User: The target is bacterial D-alanine--poly(phosphoribitol) ligase subunit 2: MIDEKVLREKLRAYICKELIRDARYPLTDSEGVITGGLMDSFALAELAVYIEKEFGVYVPDADLTVGKMDTLDQMVARVMRE

The starting antibody Fv, with chains H: and L: each numbered sequentially, is: VH: QVQLQESGPGLVKPSETLSLTCTVSGFSIGGYIWHWVRQAPGKGLEWLGVIFPNGYTKYNTPFTSRLTISVDTSKNQFSLKLSSVTAADTAVYYCARGLGYQLIHWGQGTLVTVSS VL: EIVLTQSPDFQSVTPKEKVTITCRASQSVSNYLHWYQQKPDQSPKLLIKHASTLLSGIPSRFSGSGSGTDFTLTINSLEAEDAATYYCQQTMQFPTTFGQGTKLEIK

The two are predicted to dock like this:
């Protein structure tokens, strides 16, 4: 069972450090990372690899879209669905 | 279509504050990332700093004590203030929209000369 | 901070030739390297992101390659409008930095 708080904080840290390339960026839960221009949708593929490696959850290509994976809340919800 | 235009005094005296405004059209300035970059005459590009939608700023290390970037959403503008200027601050100043730290849309640039 | 060294600084080129510009990083930047074109008296324009991804509207004669420390911008068949200064930029590590530029002129 994945702990939601642990999942959320690991995702936040990974996105800021590895995808935005700014570990100190104060990313909020509802902020759009793609629509807000923090990273482009190219980075969703790297995020999916991290999610599978770290949490064992496979995110299909069809779910790697701005509409489904733009905020930390959306990402956590998608991972917790499994 | 995003358009950015820098404006401000073309001549600034040494020790004074350089102040520039970037006016954004065709696009709301809120919710996006805005950078300043400069280019000394005949030289390369130097990144100055960035402001994020939530007000988070980062400034290049040599400028941390002299540089302020701010946003005025009511005017759809963001600005740069660089204090205590010297001749070394003479450059063309560009504003730009960021995708993170990639600079995807650039203003036309404005020359600022620091001279007595 | 990460220093980007471009080669050559300047090149006089003939239309239709293949042109290669290199950018070398002082430490690995993975694929967080981007290429800009600055035509005379104009602002820079992003051409290639993440080492090899061509932006929409950029002619297919432009391509980029490399990863880590060594990167190449290639213009397969140079056109007169390609006379410009080209800059690489790394976004791997704060502060983001640019190479010193490579100026291409038409013979």
């Amino acid at each position: 069972m994945i702990d939601e708080k642990v999942l959320r904080e690991k995702l936040r840290a990974y996105i800021c450090k590895e995808l935005i390339r700014d570990a100190r960026y104060p990313l909020t839960d509802s902020e759009g990372v793609i629509t807000g221009g923090l990273m482009d949708s190219f980075a969703l593929a790297e995020l999916a690899v991290y999610i599978e490696k770290e949490f064992g959850v496979y995110v299909p290509d069809a779910d790697l879209t701005v509409g489904k994976m733009d905020t930390l809340d959306q990402m956590v919800a998608r991972v917790m669905r499994e | 279509q995003v358009q950015l235009q820098e404006s401000g005094p073309g001549l600034v005296k040494p020790s004074e504050t350089l102040s520039l405004t970037c006016t954004v059209s065709g696009f709301s300035i809120g919710g996006y990332i805005w950078h300043w970059v400069r280019q000394a005459p005949g030289k390369g590009l130097e990144w100055l700093g960035v402001i994020f939608p939530n007000g988070y700023t980062k400034y290049n290390t040599p400028f941390t004590s002299r540089l302020t970037i701010s946003v005025d959403t009511s005017k759809n503008q963001f600005s740069l203030k660089l204090s205590s200027v010297t001749a070394a601050d003479t450059a063309v100043y560009y504003c730009a929209r960021g995708l993170g730290y990639q600079l995807i849309h650039w203003g036309q640039g404005t020359l600022v000369t620091v001279s007595s | 901070e990460i220093v980007l060294t471009q080669s050559p600084d300047f090149q006089s080129v003939t239309p239709k030739e293949k042109v290669t510009i290199t950018c070398r990083a002082s430490q690995s930047v993975s694929n967080y390297l981007h290429w800009y074109q600055q035509k005379p008296d104009q602002s820079p324009k992003l051409l290639i992101k993440h080492a090899s991804t061509l932006l929409s509207g950029i002619p297919s004669r432009f391509s980029g390659s490399g990863s880590g420390t060594d990167f190449t911008l290639t213009i397969n068949s140079l056109e007169a409008e390609d006379a410009a200064t080209y800059y690489c930029q790394q976004t791997m590590q704060f502060p983001t930095t640019f190479g010193q530029g490579t100026k291409l002129e038409i013979k």

Reply: Every structure and outcome here is a computed prediction, unconfirmed by experiment.

User: The first design makes H:Y56→H and L:Y32→Q. H:Y56 hydrogen-bonds to target D22 and lies against Y25 and P26, while L:Y32 bonds to the target's E18 backbone and touches R21. What is your best estimate: does this strengthen, weaken or preserve binding?

Reply: Weakens it greatly, by this estimate, so the start remains the template, our best design so far. No reliable pose emerges. The smaller side chains probably cannot replace the tyrosines' contacts, though either edit could be responsible.

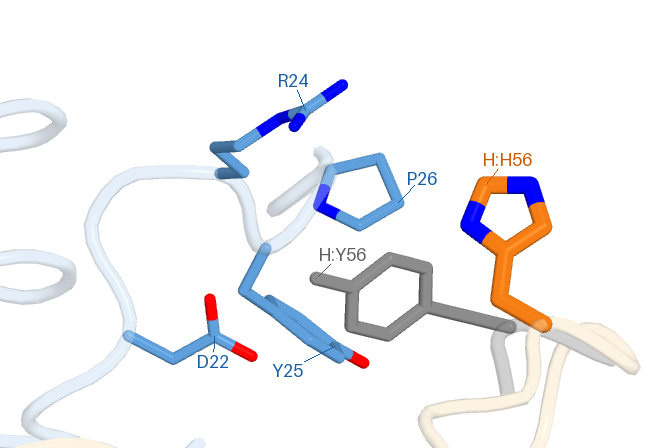
H:Y56→H overlaid on the template's pose, with the old side chain gray, the new one orange, and target D22, R24, Y25 and P26 blue. The close-ups each come from a single predicted structure, whose polar contacts are dashed; the text counts only contacts that most of the models share.

User: H:F52 rests against target Y25 and L38, and H:L99 against G37, M39 and D40. Is the design with H:F52→Y and H:L99→P a weaker or stronger partner?

Reply: Much weaker, it appears from the prediction, which cannot place the antibody with confidence. Proline may distort CDR-H3, or the added hydroxyl may fit poorly.

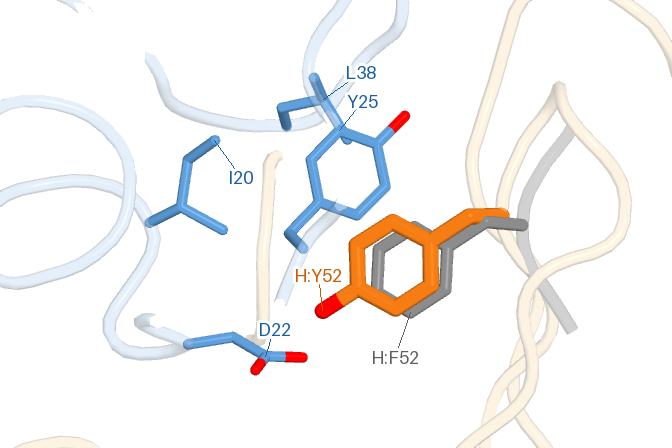
H:F52→Y beside target I20, D22, Y25 and L38.

User: How's binding affected by H:L99→V with H:Q102→I? The leucine covers target G37, M39 and D40, while the glutamine only grazes D40.

Reply: It isn't, really, as modelled, and the template stays. H:V99 keeps M39 and D40 but loses G37, and H:I102 makes no lasting contact. A smaller hydrophobic residue seems adequate at H:99.

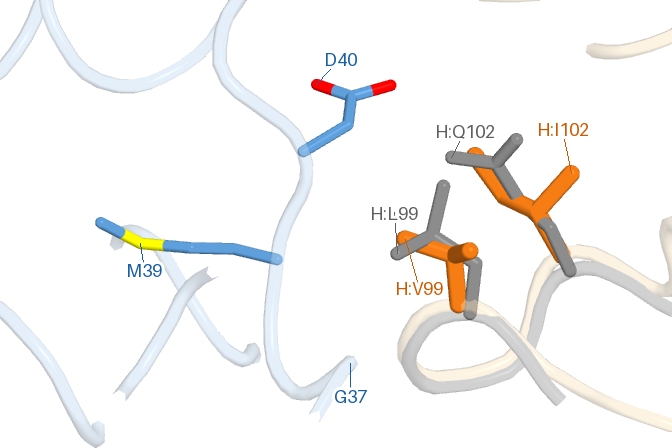
H:L99→V and H:Q102→I with target G37, M39 and D40.

User: Now H:L99→V comes with H:G100→R. The glycine's backbone hydrogen-bonds to that of target G37. Would you estimate that binding is strengthened, weakened or preserved?

Reply: Sharply weakened, by this estimate, with no dependable pose. Since the valine is tolerated in the previous design, arginine is the likelier cause, perhaps too bulky where the two backbones meet.

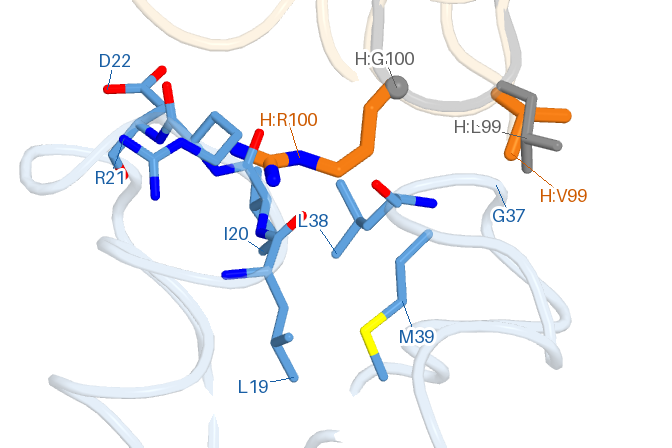
H:G100→R and H:L99→V overlaid on the template's pose, near target residues including I20, G37 and L38.

User: H:I33 touches target G37 and L38, and H:F52 touches Y25 and L38. Do H:I33→E and H:F52→L make a weaker or stronger partner?

Reply: Far weaker, the prediction suggests, and the binding mode is unresolved. Putting a charge beside L38 while removing an aromatic ring plausibly spoils a hydrophobic patch.

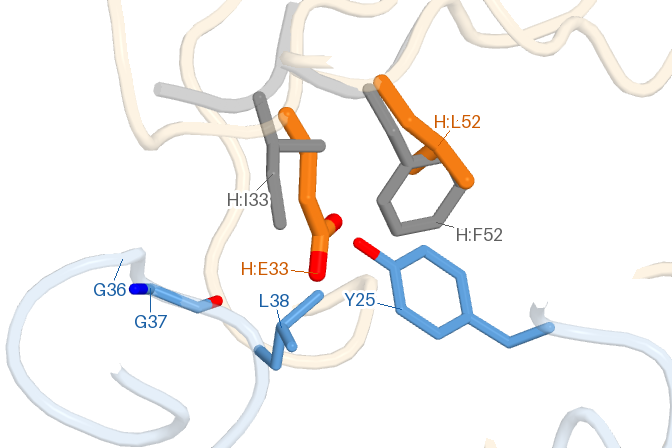
H:F52→L and H:I33→E overlaid on the template's pose, with target Y25, G36, G37 and L38.

User: How's binding affected by H:F52→W and H:L99→N, replacing the ring on target Y25 and L38 and the leucine on G37, M39 and D40?

Reply: Very negatively, as computed. There is no trustworthy complex to inspect. Tryptophan may be too large here, and asparagine gives up hydrophobic surface, but their effects cannot be separated.

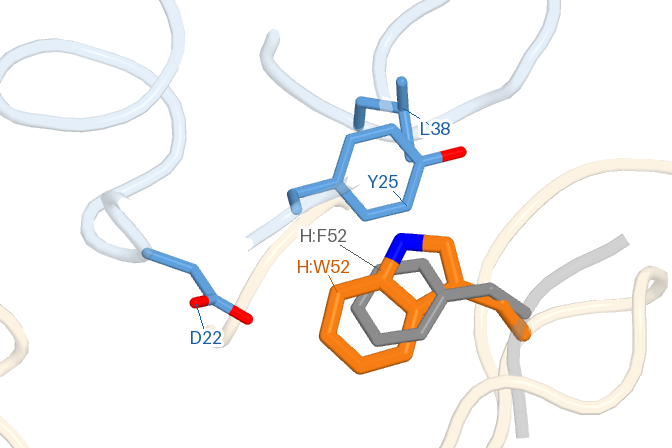
H:F52→W beside target D22, Y25 and L38.

User: H:Y56→G removes the tyrosine on target D22, Y25 and P26, and L:Y32→D replaces the one on E18 and R21. By your estimate, does the pair strengthen, weaken or preserve binding?

Reply: Weakens it severely, by this estimate, leaving the placement uncertain. Losing both rings probably costs packing, and the aspartate may also repel target E18.

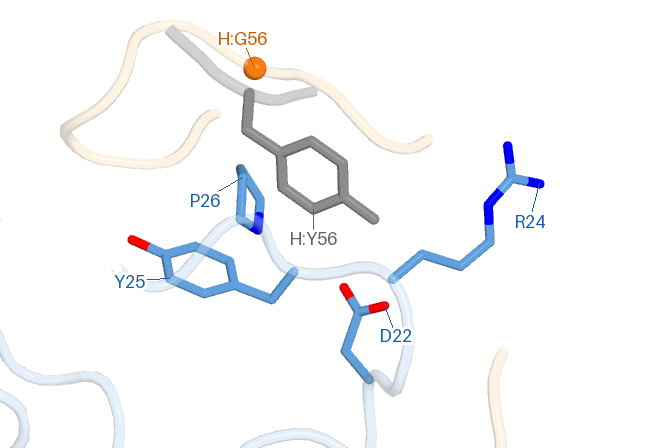
H:Y56→G overlaid on the template's pose, with target D22, R24, Y25 and P26.

User: H:Y101 hydrogen-bonds to target D22, and L:Y32 to the E18 backbone. Is the design with H:Y101→R and L:Y32→R a weaker or stronger partner?

Reply: Much weaker, according to the prediction, which finds no convincing arrangement. Despite the acidic residues nearby, arginine may lack the shape these sites need, and at L:32 it could repel target R21.

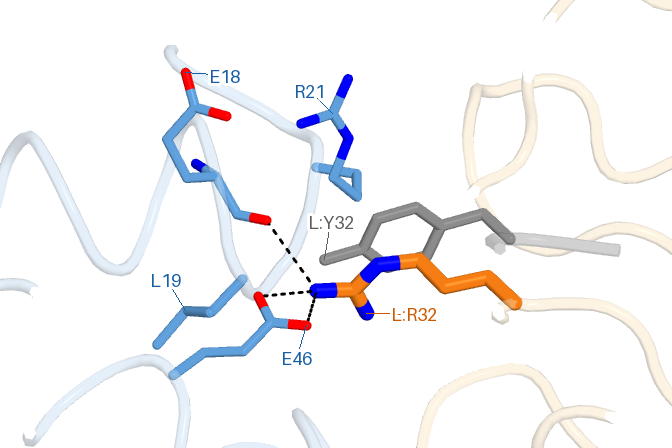
L:Y32→R among target E18, L19, R21 and E46.

User: How's binding affected by H:G100→N and L:M92→Y? The glycine has its backbone bond to target G37, and the methionine lies against R21, bonding to it through its own backbone.

Reply: Positively, in the prediction, and this becomes the template. H:N100 keeps the G37 bond, adds hydrogen bonds to the I20 and L38 backbones, and leans on L38. L:Y92 repeats the methionine's contacts. Meanwhile H:L99 loses M39 and D40, and H:Y101 loses its D22 bond. A compact amide pairing with exposed target backbone plausibly outweighs those losses, though neither edit is tested alone.

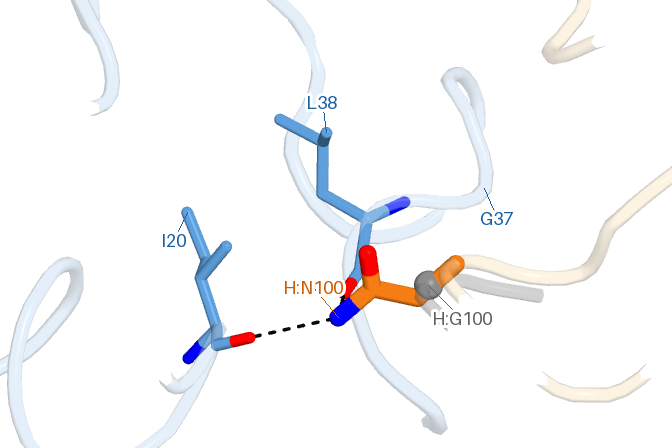
H:G100→N with target I20, G37 and L38.

User: On that template come H:F52→M and L:T53→M. The phenylalanine contacts target Y25 and L38, and the threonine just brushes F42. Is your estimate stronger, weaker or preserved binding?

Reply: Weaker, by this estimate, so neither edit is kept. H:M52 holds Y25 but loses L38, while L:M53 settles against F42. The new contact apparently fails to make up for poorer coverage of L38.

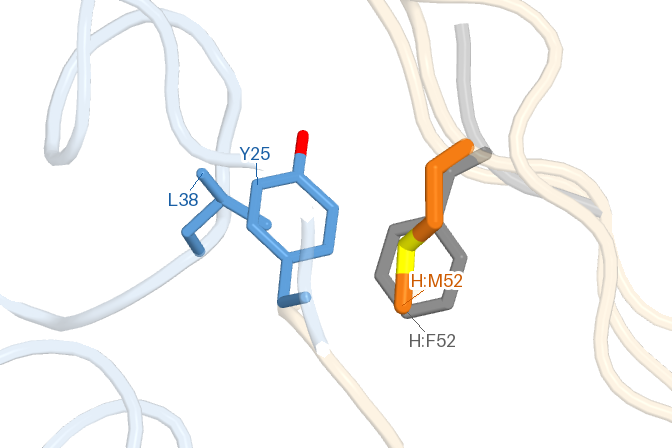
H:F52→M beside target Y25 and L38.

User: H:L99 now touches only target G37, and L:Y92 sits against R21. Do H:L99→N and L:Y92→N give a weaker or stronger partner?

Reply: Weaker, it appears from the modelling. H:N99 still meets G37, and L:N92 trades packing against R21 for another hydrogen bond to it. H:N100 shifts its side-chain bonding from I20 and L38 to M39, H:I33 loses L38, and L:Y32 gains a bond to E46. The rearrangement around L38 may cost more than the new bonds return.

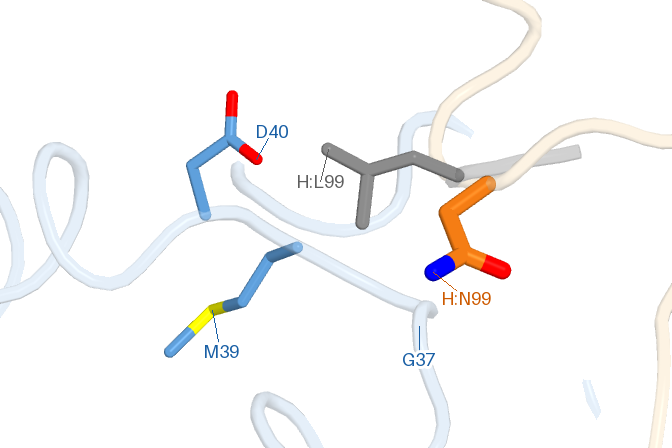
H:L99→N with target G37, M39 and D40.

User: How's binding affected by H:F52→R and H:L99→I, given the ring's contacts with target Y25 and L38 and the leucine's with G37?

Reply: Hardly at all, as predicted, and the template is unchanged. H:R52 keeps both contacts, hydrogen-bonds to Y25 and forms a salt bridge with E31. H:I99 meets M39 and D40 instead of G37, and H:Q102 bonds to D40. Arginine's long side chain seems able to stand in for the ring, but the extra polar contacts bring no clear gain.

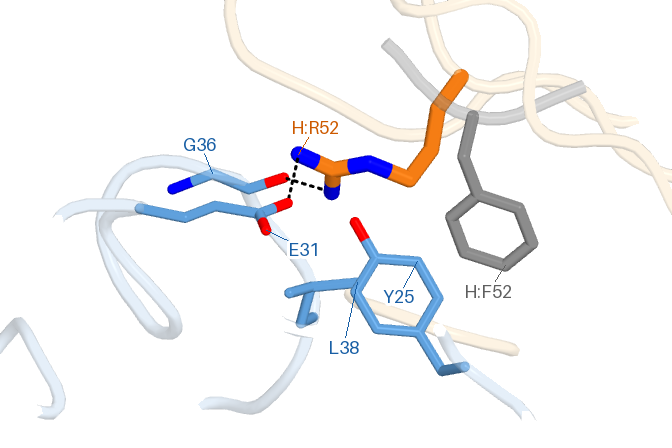
H:F52→R among target Y25, E31, G36 and L38.

User: Neither H:Q102 nor L:N31 consistently touches the target in the template. Could you estimate whether H:Q102→I with L:N31→L strengthens, weakens or preserves binding?

Reply: Strengthens, by this estimate, and both edits join the template. Neither new side chain makes a stable contact, although H:L99 regains target D40. The contacts do not really explain the improvement.

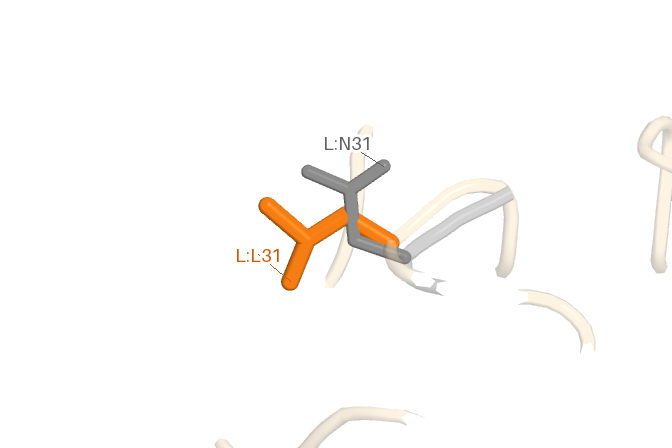
L:N31→L, with no target residue near enough to be drawn.

User: H:Y56 engages target D22, Y25 and P26, and H:N100 bonds to the backbones of I20, G37 and L38. Is the design with H:Y56→T and H:N100→Y a weaker or stronger partner?

Reply: Far weaker, the prediction indicates, with no settled pose. Threonine probably cannot span the tyrosine's contacts, and a ring at H:100 may crowd the site, as suspected for arginine.

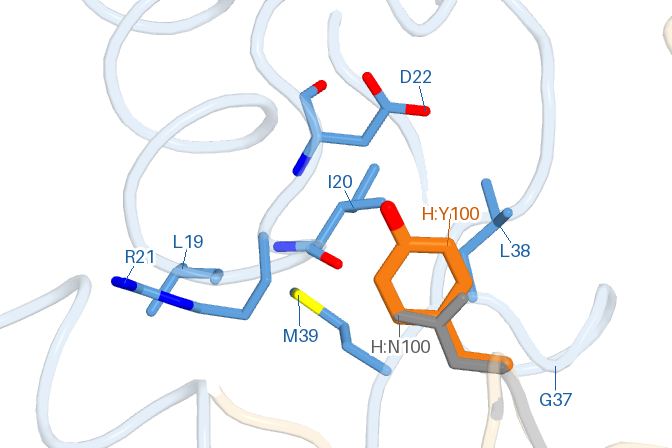
H:N100→Y overlaid on the template's pose, near target residues including I20, G37 and L38.

User: How's binding affected by H:I29→V and L:Y32→W? The isoleucine has no persistent contact, while the tyrosine bonds to the target's E18 backbone and touches R21.

Reply: Positively, as computed, making this the new template. L:W32 gives up the E18 bond but spreads across L19, R21 and F42, and L:H50 gains a hydrogen bond to D40. H:V29 stays out of contact, so the broader ring is the likelier explanation, although an indirect effect of the valine is possible.

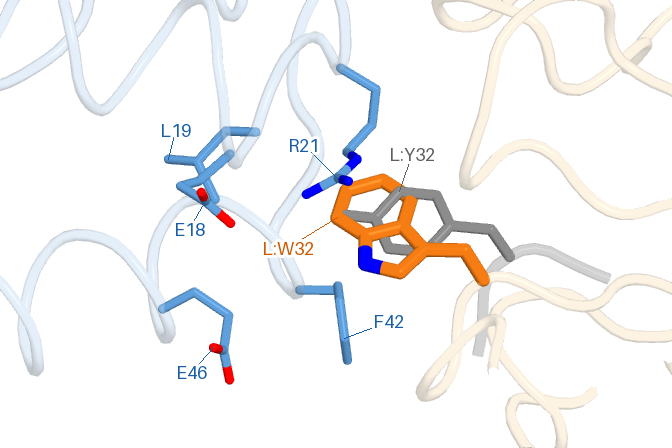
L:Y32→W among target E18, L19, R21, F42 and E46.

User: H:I33 lies against target G37 and L38, and H:F52 against Y25 and L38. What is your estimate for H:I33→A with H:F52→Y: strengthened, weakened or preserved binding?

Reply: Greatly weakened, by this estimate. H:Y52 keeps the ring's contacts, but H:A33 scarcely reaches G37 and loses L38. H:N100 loses its I20 and G37 bonds and its L38 packing, though it gains a bond to the L19 backbone. H:Y32 picks up G37, and H:L99 picks up M39. The isoleucine may help seat the target against CDR-H3, but the added hydroxyl could share the blame.

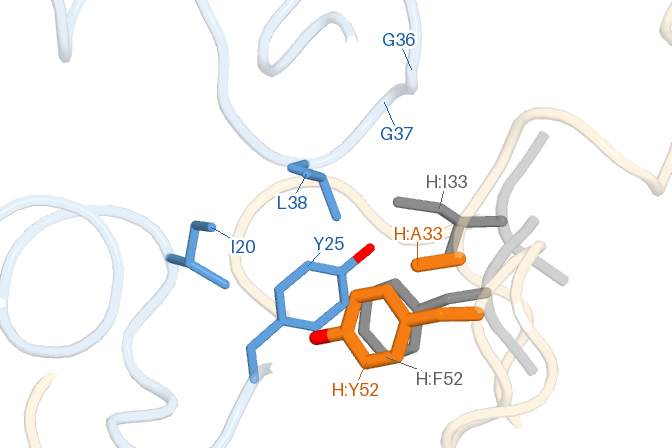
H:F52→Y and H:I33→A with target I20, Y25, G36, G37 and L38.

User: Which design is best overall?

Reply: The template carrying H:I29→V, H:G100→N, H:Q102→I, L:N31→L, L:Y32→W and L:M92→Y. It is predicted to bind far better than the start, with a confidently modelled interface.

Its sequence is: VH: QVQLQESGPGLVKPSETLSLTCTVSGFSVGGYIWHWVRQAPGKGLEWLGVIFPNGYTKYNTPFTSRLTISVDTSKNQFSLKLSSVTAADTAVYYCARGLNYILIHWGQGTLVTVSS VL: EIVLTQSPDFQSVTPKEKVTITCRASQSVSLWLHWYQQKPDQSPKLLIKHASTLLSGIPSRFSGSGSGTDFTLTINSLEAEDAATYYCQQTYQFPTTFGQGTKLEIK

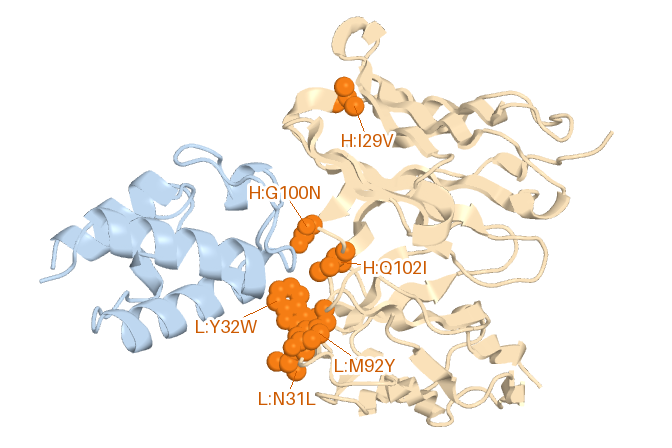
The whole final complex, with the target pale blue, the binder pale orange and side chains that differ from the start as orange spheres.

User: What does this target want from a binder?

Reply: Around target G37 and L38, the predictions favor hydrophobic cover from H:I33 and H:F52, with a compact asparagine at H:100 bonding to the target's backbone. Arginine appears tolerable at H:52, as do valine and isoleucine in place of H:L99.

Along the target's R21 to P26 loop, they favor aromatic rings backed by polar contacts. H:Y56 and H:K58 hold D22, H:N54 bonds to Y25, and L:Y92 and L:W32 lie against R21. Target F42 meets L:W32, L:L31 and L:H50 in the best design, while D40 takes a salt bridge from L:K49 and a hydrogen bond from L:H50.

The predictions disfavor designs with bulky residues at H:100, a small or charged residue at H:33, proline or asparagine at H:99, smaller replacements for H:Y56, or a nonaromatic residue at L:32. Because the edits come in pairs, each of these single-position preferences remains an inference.